Client: The target is endoribonuclease YbeY from Verrucomicrobiota: MDRPHIHVRNAQRTISLNLRSLQCFAANALDLVWQRRCAASEIASLSDIPVSIVSDRRIAQLHEQFCDVRGPTDVLTFQHGEIVISAEAAARQGRAFRSPVEREIRLYLIHGLLHLAGYDDTRPRARAVMQRVQRSVLDSALEQERGGVV

The starting minibinder is: QLEKVLKLFEKVDKKIRKFKKKKDDDDDDDDDDDDDKERIFIMRALEQILKLAKKALKKGEKKKLKNLIKALKYALDEFDEVN

Predicted structure:
């Protein structure tokens, strides 16, 4: 089984992040998503999943360039395996829900991985399935990070 | 059109090979250097996009290829910026 390697870089300095912790989480999340990948997904054709934590300015540039829509967005997932996450969007989401910024980044990361694994959020039923899997992956990966309390 | 795509692929291929040769020739590379980690990250991303774009061309997947060429040009610009 040739699972891709996931690599996280921090390409912004506005939001303080623990990159080592995020890298560890990303590897655990990939393991969990890999087990639940859709049979037809192209995730198995990837060697690497590069993840870039960027500014609103950078993600807005990508959003306009690749989607022809102005303004920032929360996360972009590319068919070539790249996931781009706005740290500032995660911080705004964290303030709105009284949640740590790194938890919101973890949610965006899982969202991108599930897209690469063949999950779809354009239809209501499919979106509900994806959200359930995302929550399950988050809970399991956070439990693993704490040393598997069970 | 096809000729331009193949020229782009060859250009990117040459840059990746040159990058890898330079890393092999430089034995005093320091793994703690954040700039080197950034360059490797960008090179690996560029190489993967090139691989996928070549596959899409071979399979005749026109829409997928168009999107991958756009991604390849963007990734090449990032590569040139740090090198």
């Amino acid at each position: 089984m040739d699972r891709p390697h996931i690599h996280v870089r921090n390409a912004q300095r506005t939001i303080s992040l623990n990159l080592r912790s995020l890298q560890c989480f990303a590897a655990n999340a990939l393991d969990l998503v890999w087990q639940r990948r859709c049979a037809a997904s192209e995730i198995a054709s990837l060697s690497d999943i590069p993840v870039s934590i960027v500014s609103d300015r950078r993600i807005a540039q990508l959003h306009e360039q690749f989607c022809d829509v102005r303004g920032p967005t929360d996360v972009l997932t590319f068919q070539h395996g790249e996931i781009v996450i706005s740290a500032e969007a995660a911080a705004r989401q964290g303030r709105a829900f009284r949640s740590p910024v790194e938890r919101e980044i973890r949610l965006y990361l899982i969202h991108g991985l599930l897209h690469l694994a063949g999950y779809d959020d354009t239809r209501p039923r499919a979106r509900a399935v994806m959200q359930r899997v995302q929550r399950s992956v988050l809970d399991s990966a956070l439990e693993q990070e704490r040393g598997g309390v069970v | 059109q096809l000729e331009k795509v193949l020229k782009l692929f060859e250009k990117v291929d040459k840059k990746i090979r040159k990058f890898k040769k330079k890393k092999d020739d430089d034995d005093d590379d320091d793994d703690d250097d954040d700039d080197d980690k950034e360059r490797i990250f960008i090179m690996r991303a560029l190489e993967q996009i090139l691989k996928l774009a070549k596959k899409a061309l071979k399979k005749g997947e026109k829409k997928k290829l168009k999107n991958l060429i756009k991604a390849l040009k963007y990734a090449l610009d990032e590569f040139d910026e740090v090198n």

Consultant: Every structure and every change in binding here is a computed prediction, not a measurement.

Client: Binder K51 hydrogen-bonds to target S47, and E78 forms a salt bridge with target R9. Following K51A/E78A, how does binding compare with the start, our first template?

Consultant: It is predicted to bind far worse, with no reliable pose. Alanine can make neither polar link, though either loss could be responsible.

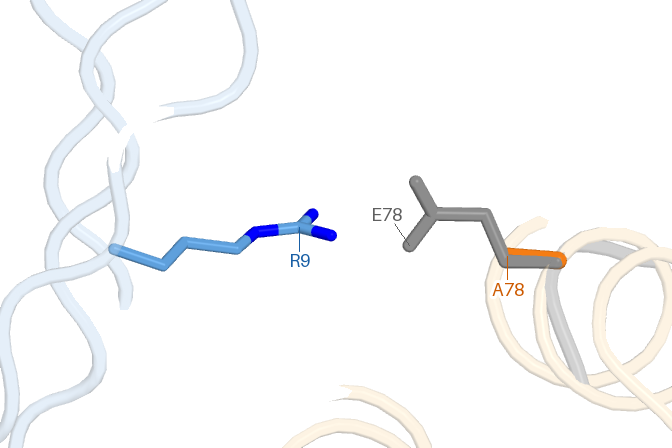
E78A beside target R9, overlaid on the template's pose, with the old side chain gray, the new one orange and the target blue. Only one of the repeated predictions is pictured each time, with dashes for its possible hydrogen bonds; the text goes by what most predictions agree on, which may be fewer bonds.

Client: Binder F41 rests on target H7, R9 and P50, and I49 on target H80. Does F41I/I49L change the hold?

Consultant: Yes, the modelled hold is far weaker, and the binder's placement is uncertain. Isoleucine may not cover the target's strands as a flat ring does, but I49L could also contribute.

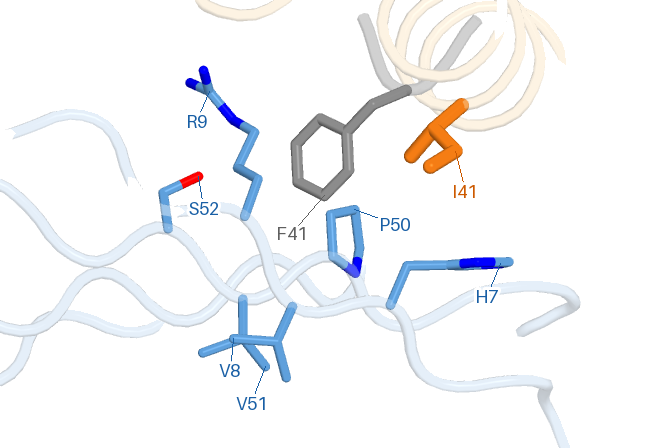
F41I with target H7, R9 and P50.

Client: Binder E38 pairs with target R9. Q48 lies against target L46 and D48 and hydrogen-bonds to the backbone of S47, D48 and H80. Would E38F/Q48A be preferred?

Consultant: No, the predictions strongly favor the template. No dependable pose emerges, plausibly because a charge pair and the backbone bonds go together.

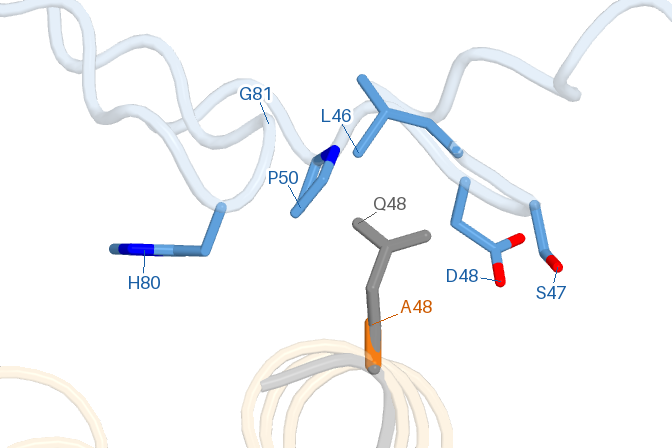
Q48A overlaid on the template's pose, near target S47, D48 and H80.

Client: Binder A71 touches target F66, Y74 touches L62 and F66, and A75 has no steady partner. How does A71F/Y74M/A75Y compare?

Consultant: It is predicted to bind better and becomes the template. F71 packs against target F66, F78 and H80, Y75 hydrogen-bonds to R9 and E82, and M74 only grazes the target. The new rings probably fill space the alanines left empty, though the edits' shares can't be separated.

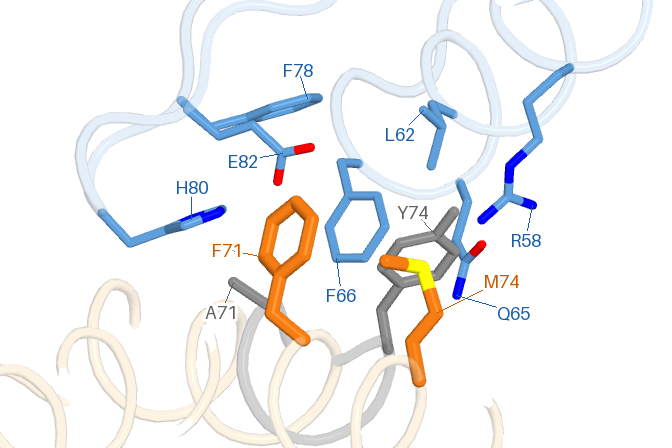
A71F/Y74M with target L62, F66, F78 and H80.

Client: Does K51Q/F71L/Y75S alter the hold, given binder K51's bond to target S47, F71's aromatic neighbors and Y75's bonds to R9 and E82?

Consultant: Yes, the computed hold weakens. L71 keeps the same partners, but Q51 and S75 make no lasting contact, so lost polar links are a likely cause.

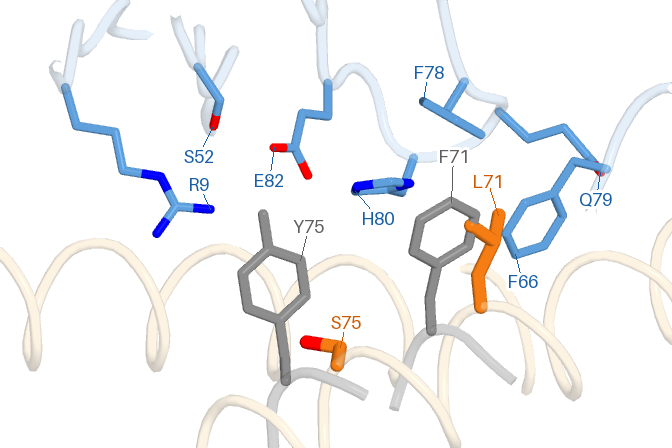
F71L/Y75S with target R9, F66, F78 and E82.

Client: Binder I49 and F71 both touch target H80, and F71 also meets F66 and F78. Is I49T/F71Y preferable?

Consultant: No, the template is expected to bind better. Both positions keep their partners and Y71 adds target Q79, but binder Y75 trades its bond to R9 for one to H80. Added hydroxyls may unsettle this patch.

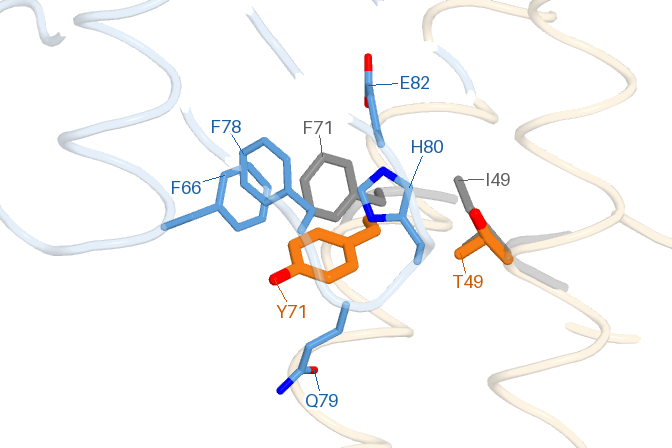
I49T/F71Y with target F66, F78, Q79 and H80.

Client: Binder L52 leans on target H80, and E78 pairs with R9. How does L52K/E78D compare?

Consultant: Predicted binding is worse. K52 keeps H80 and gains a salt bridge to target E42 and a hydrogen bond to S45, while the shorter D78 scarcely reaches R9. The new links apparently don't make up for what is lost.

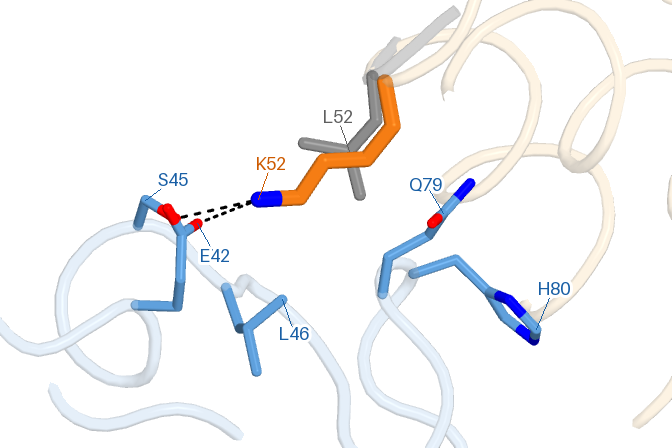
L52K with target E42, S45 and H80.

Client: Binder Q48 bonds to the target's backbone, and F71 meets F66, F78 and H80. Does Q48N/F71A hold differently?

Consultant: Yes, it loses hold in the model. N48 bonds to target S47 and the H80 backbone but leaves L46 and D48, and A71 retains only F66. Both smaller side chains seem to leave gaps.

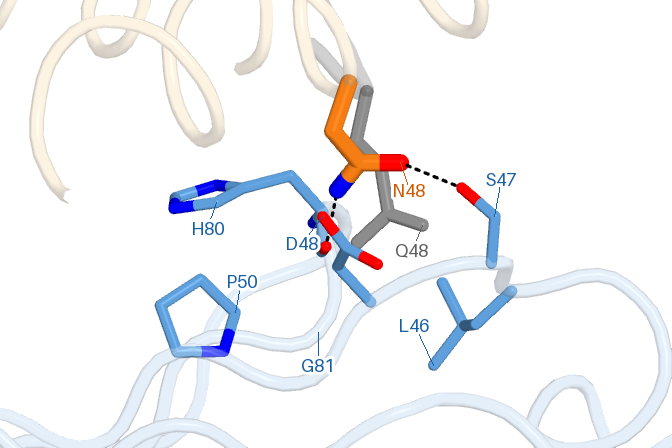
Q48N with target L46, S47, D48 and H80.

Client: Binder E38 and E78 both pair with target R9, and L52 touches H80. Would E38R/L52H/E78W be preferred?

Consultant: No, it is predicted to bind far worse. H52 still touches H80 and W78 lies against R9, but R38 finds no partner and binder Y75 loses its R9 bond. Packing probably can't replace the acids around that arginine.

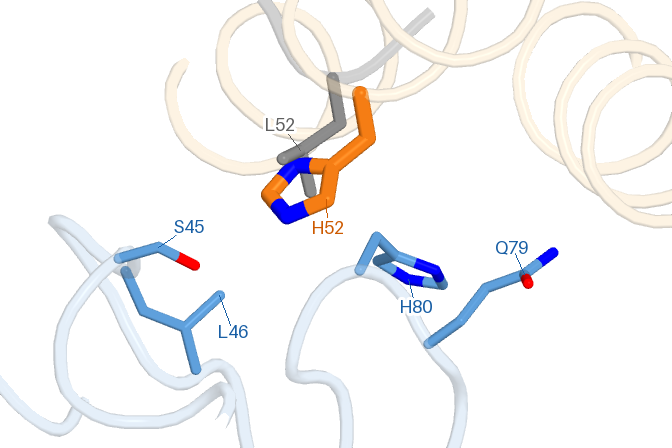
L52H with target Q79 and H80.

Client: Binder E38 pairs with target R9, and Y75 bonds to R9 and E82. How does E38P/Y75R compare?

Consultant: Computed binding is far worse. P38 loses the salt bridge, and proline may strain the helix. R75 pairs with target E82 but brings positive charge close to R9 and R58, which likely repel it.

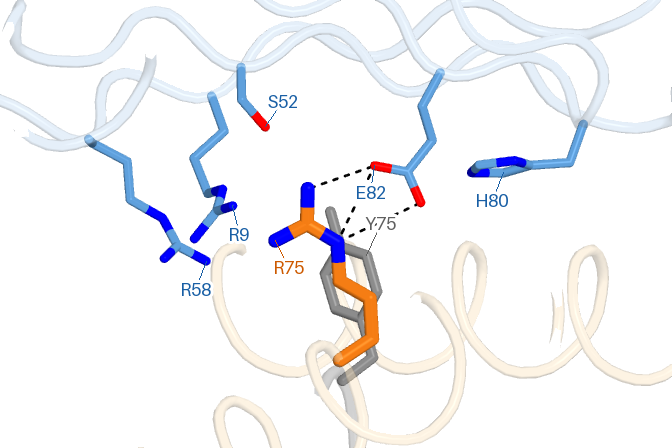
Y75R with target R9, R58 and E82.

Client: Binder F41 covers target H7, R9, P50 and V51, L52 touches H80, and E78 pairs with R9. Does F41I/L52A/E78D change the hold?

Consultant: Yes, the predicted hold drops sharply, without a trustworthy pose. Both F41I variants end this way, suggesting the ring matters, although neither isolates it.

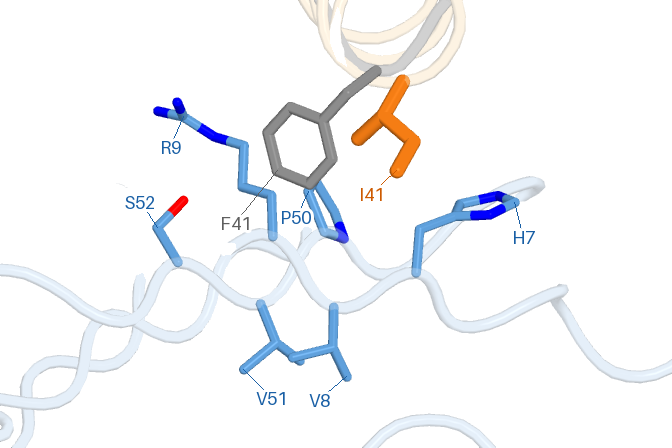
F41I with target H7, R9, P50 and V51.

Client: Binder E38 pairs with target R9, I42 brushes it, and I49 touches H80. Is E38Y/I42V/I49T preferable?

Consultant: No, the template is far ahead in predicted binding. Y38 rests on R9 without a compensating charge, V42 has no steady contact, and T49 keeps H80. Binder Y75 again shifts from R9 to H80, as in the other I49T variant. R9's lost polar partners may explain the drop.

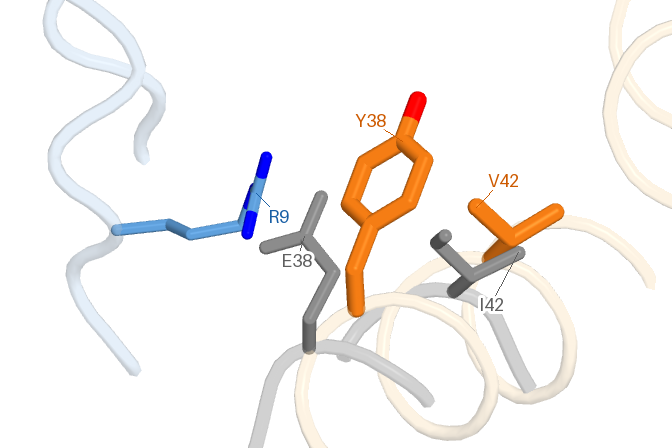
E38Y/I42V beside target R9.

Client: Binder Q48 grips the target's backbone, and K64 lies against Q79. How does Q48N/K64T compare?

Consultant: It is expected to bind far worse. T64 still touches Q79, but N48 keeps only the bond to the H80 backbone. Asparagine, one carbon shorter, probably can't span the site as glutamine does.

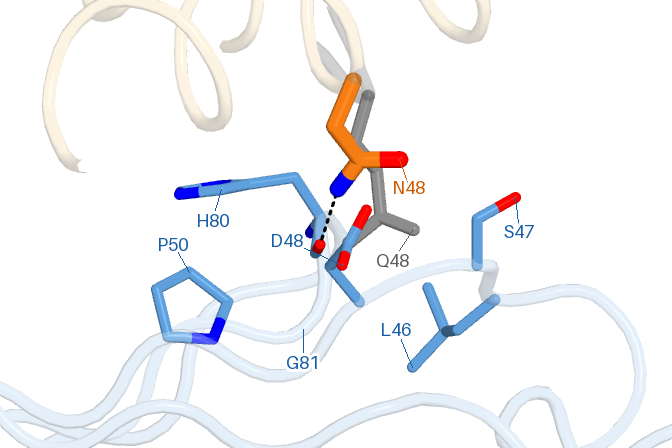
Q48N with target S47, D48 and H80.

Client: Binder R44 bonds to target H7 and packs against H7 and D48, while L68 grazes H80. Does R44Q/L68V hold differently?

Consultant: Yes, the modelled hold is much weaker. V68 touches target Q79, but Q44 hardly meets H7 or D48. Arginine's reach, and its charge near an aspartate, may be what is missed.

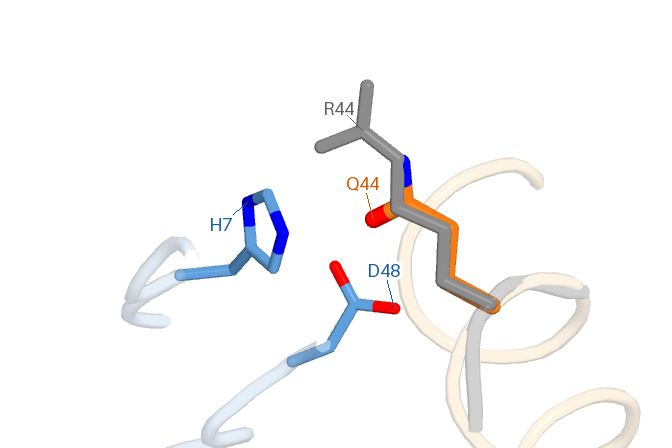
R44Q with target H7 and D48.

Client: Binder I42 just brushes target R9, and N67 just brushes F66. Would I42V/N67Q be preferred?

Consultant: Yes, it is predicted to bind better and becomes the template. Q67 packs against target F66 and Q79 and hydrogen-bonds to Q79, while V42 stays marginal. Glutamine's extra reach is the likelier explanation, though it isn't tested alone.

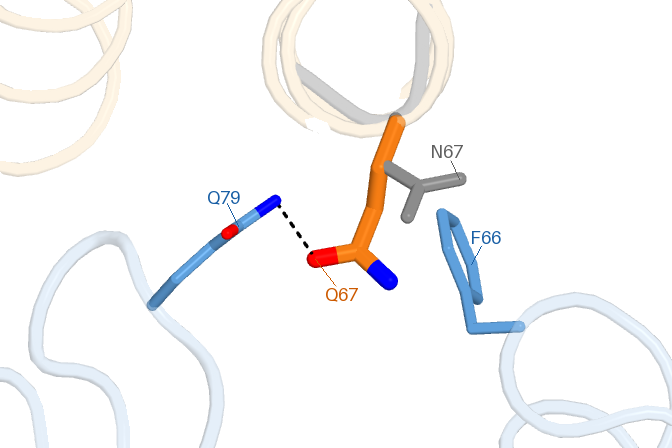
N67Q with target F66 and Q79.

Client: Binder F71 meets target F66, F78 and H80, and Y75 bonds to R9 and E82. How does F71A/Y75A compare?

Consultant: Predicted binding is worse. A71 keeps only F66, A75 has no steady partner, and binder Q67 loses its F66 contact and Q79 bond. This supports the two rings' value as a pair.

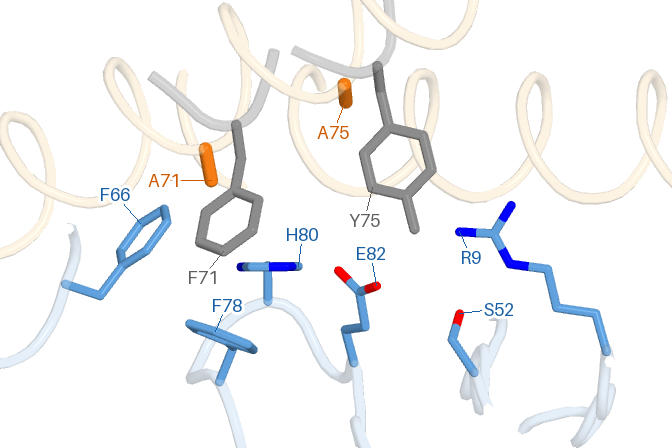
F71A/Y75A with target R9, F66, F78, H80 and E82.

Client: Binder Q48 bonds to the backbone of target S47, D48 and H80, whereas V82 has no steady contact. Does Q48N/V82L alter the hold?

Consultant: Yes, the computed hold is far weaker. N48 keeps some links but loses target L46 and the D48 backbone bond, and binder K64 leaves E42 and Q79. L82 stays off the interface, so suspicion falls mainly on the shortened amide.

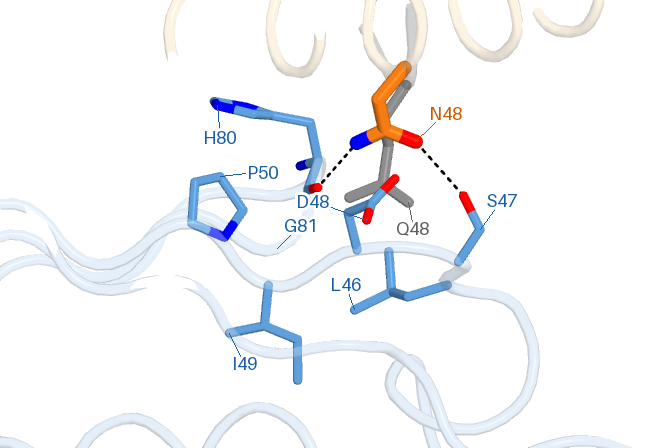
Q48N with target L46, S47, D48 and H80.

Client: Binder E38 and E78 pair with target R9, and K70 lies against F66. Is E38K/K70N/E78D preferable?

Consultant: No, the predictions favor the template by a wide margin. N70 keeps F66, but K38 has no partner and D78 hardly reaches R9. Losing both salt bridges is the probable cause.

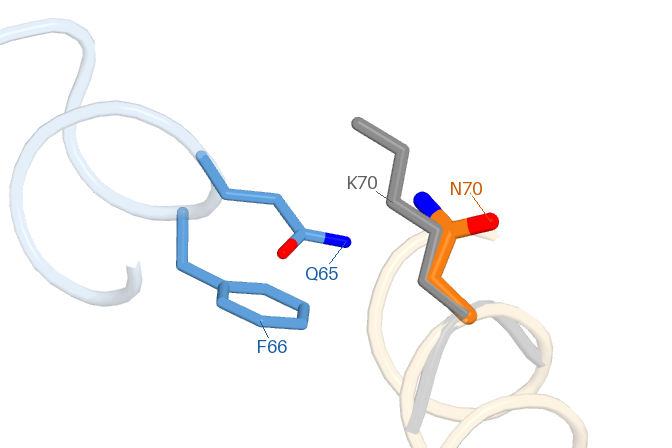
K70N with target Q65 and F66.

Client: Which design comes out best?

Consultant: The one carrying I42V/N67Q/A71F/Y74M/A75Y, with a confidently modelled interface and far better predicted binding than the start: QLEKVLKLFEKVDKKIRKFKKKKDDDDDDDDDDDDDKERIFVMRALEQILKLAKKALKKGEKKKLKQLIKFLKMYLDEFDEVN

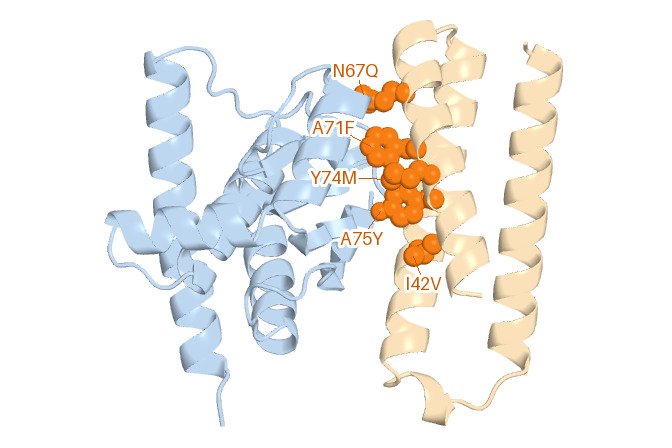
The final complex, with the target pale blue, the binder pale orange and side chains that differ from the start as orange spheres.

Client: What does this target want from a binder?

Consultant: The predictions favor surrounding target R9 with binder glutamates at 38 and 78, phenylalanine at 41 and tyrosine at 75, which also bonds to target E82. They favor binder F71 against target F66, F78 and H80, with nonpolar I49 and L52 also on H80. Long polar side chains do the rest: binder Q48 reaches the target's backbone, Q67 bonds to Q79, K51 to S47, and K64 pairs with E42. Binder R44 also seems worth keeping, though it isn't among the final model's contacts.

Since the edits come in groups, each preference is an inference. The predictions argue against placing positive charge near target R9, removing or shortening the acids beside it, shortening binder Q48, and trading the binder's rings at 41, 71 and 75 for smaller side chains.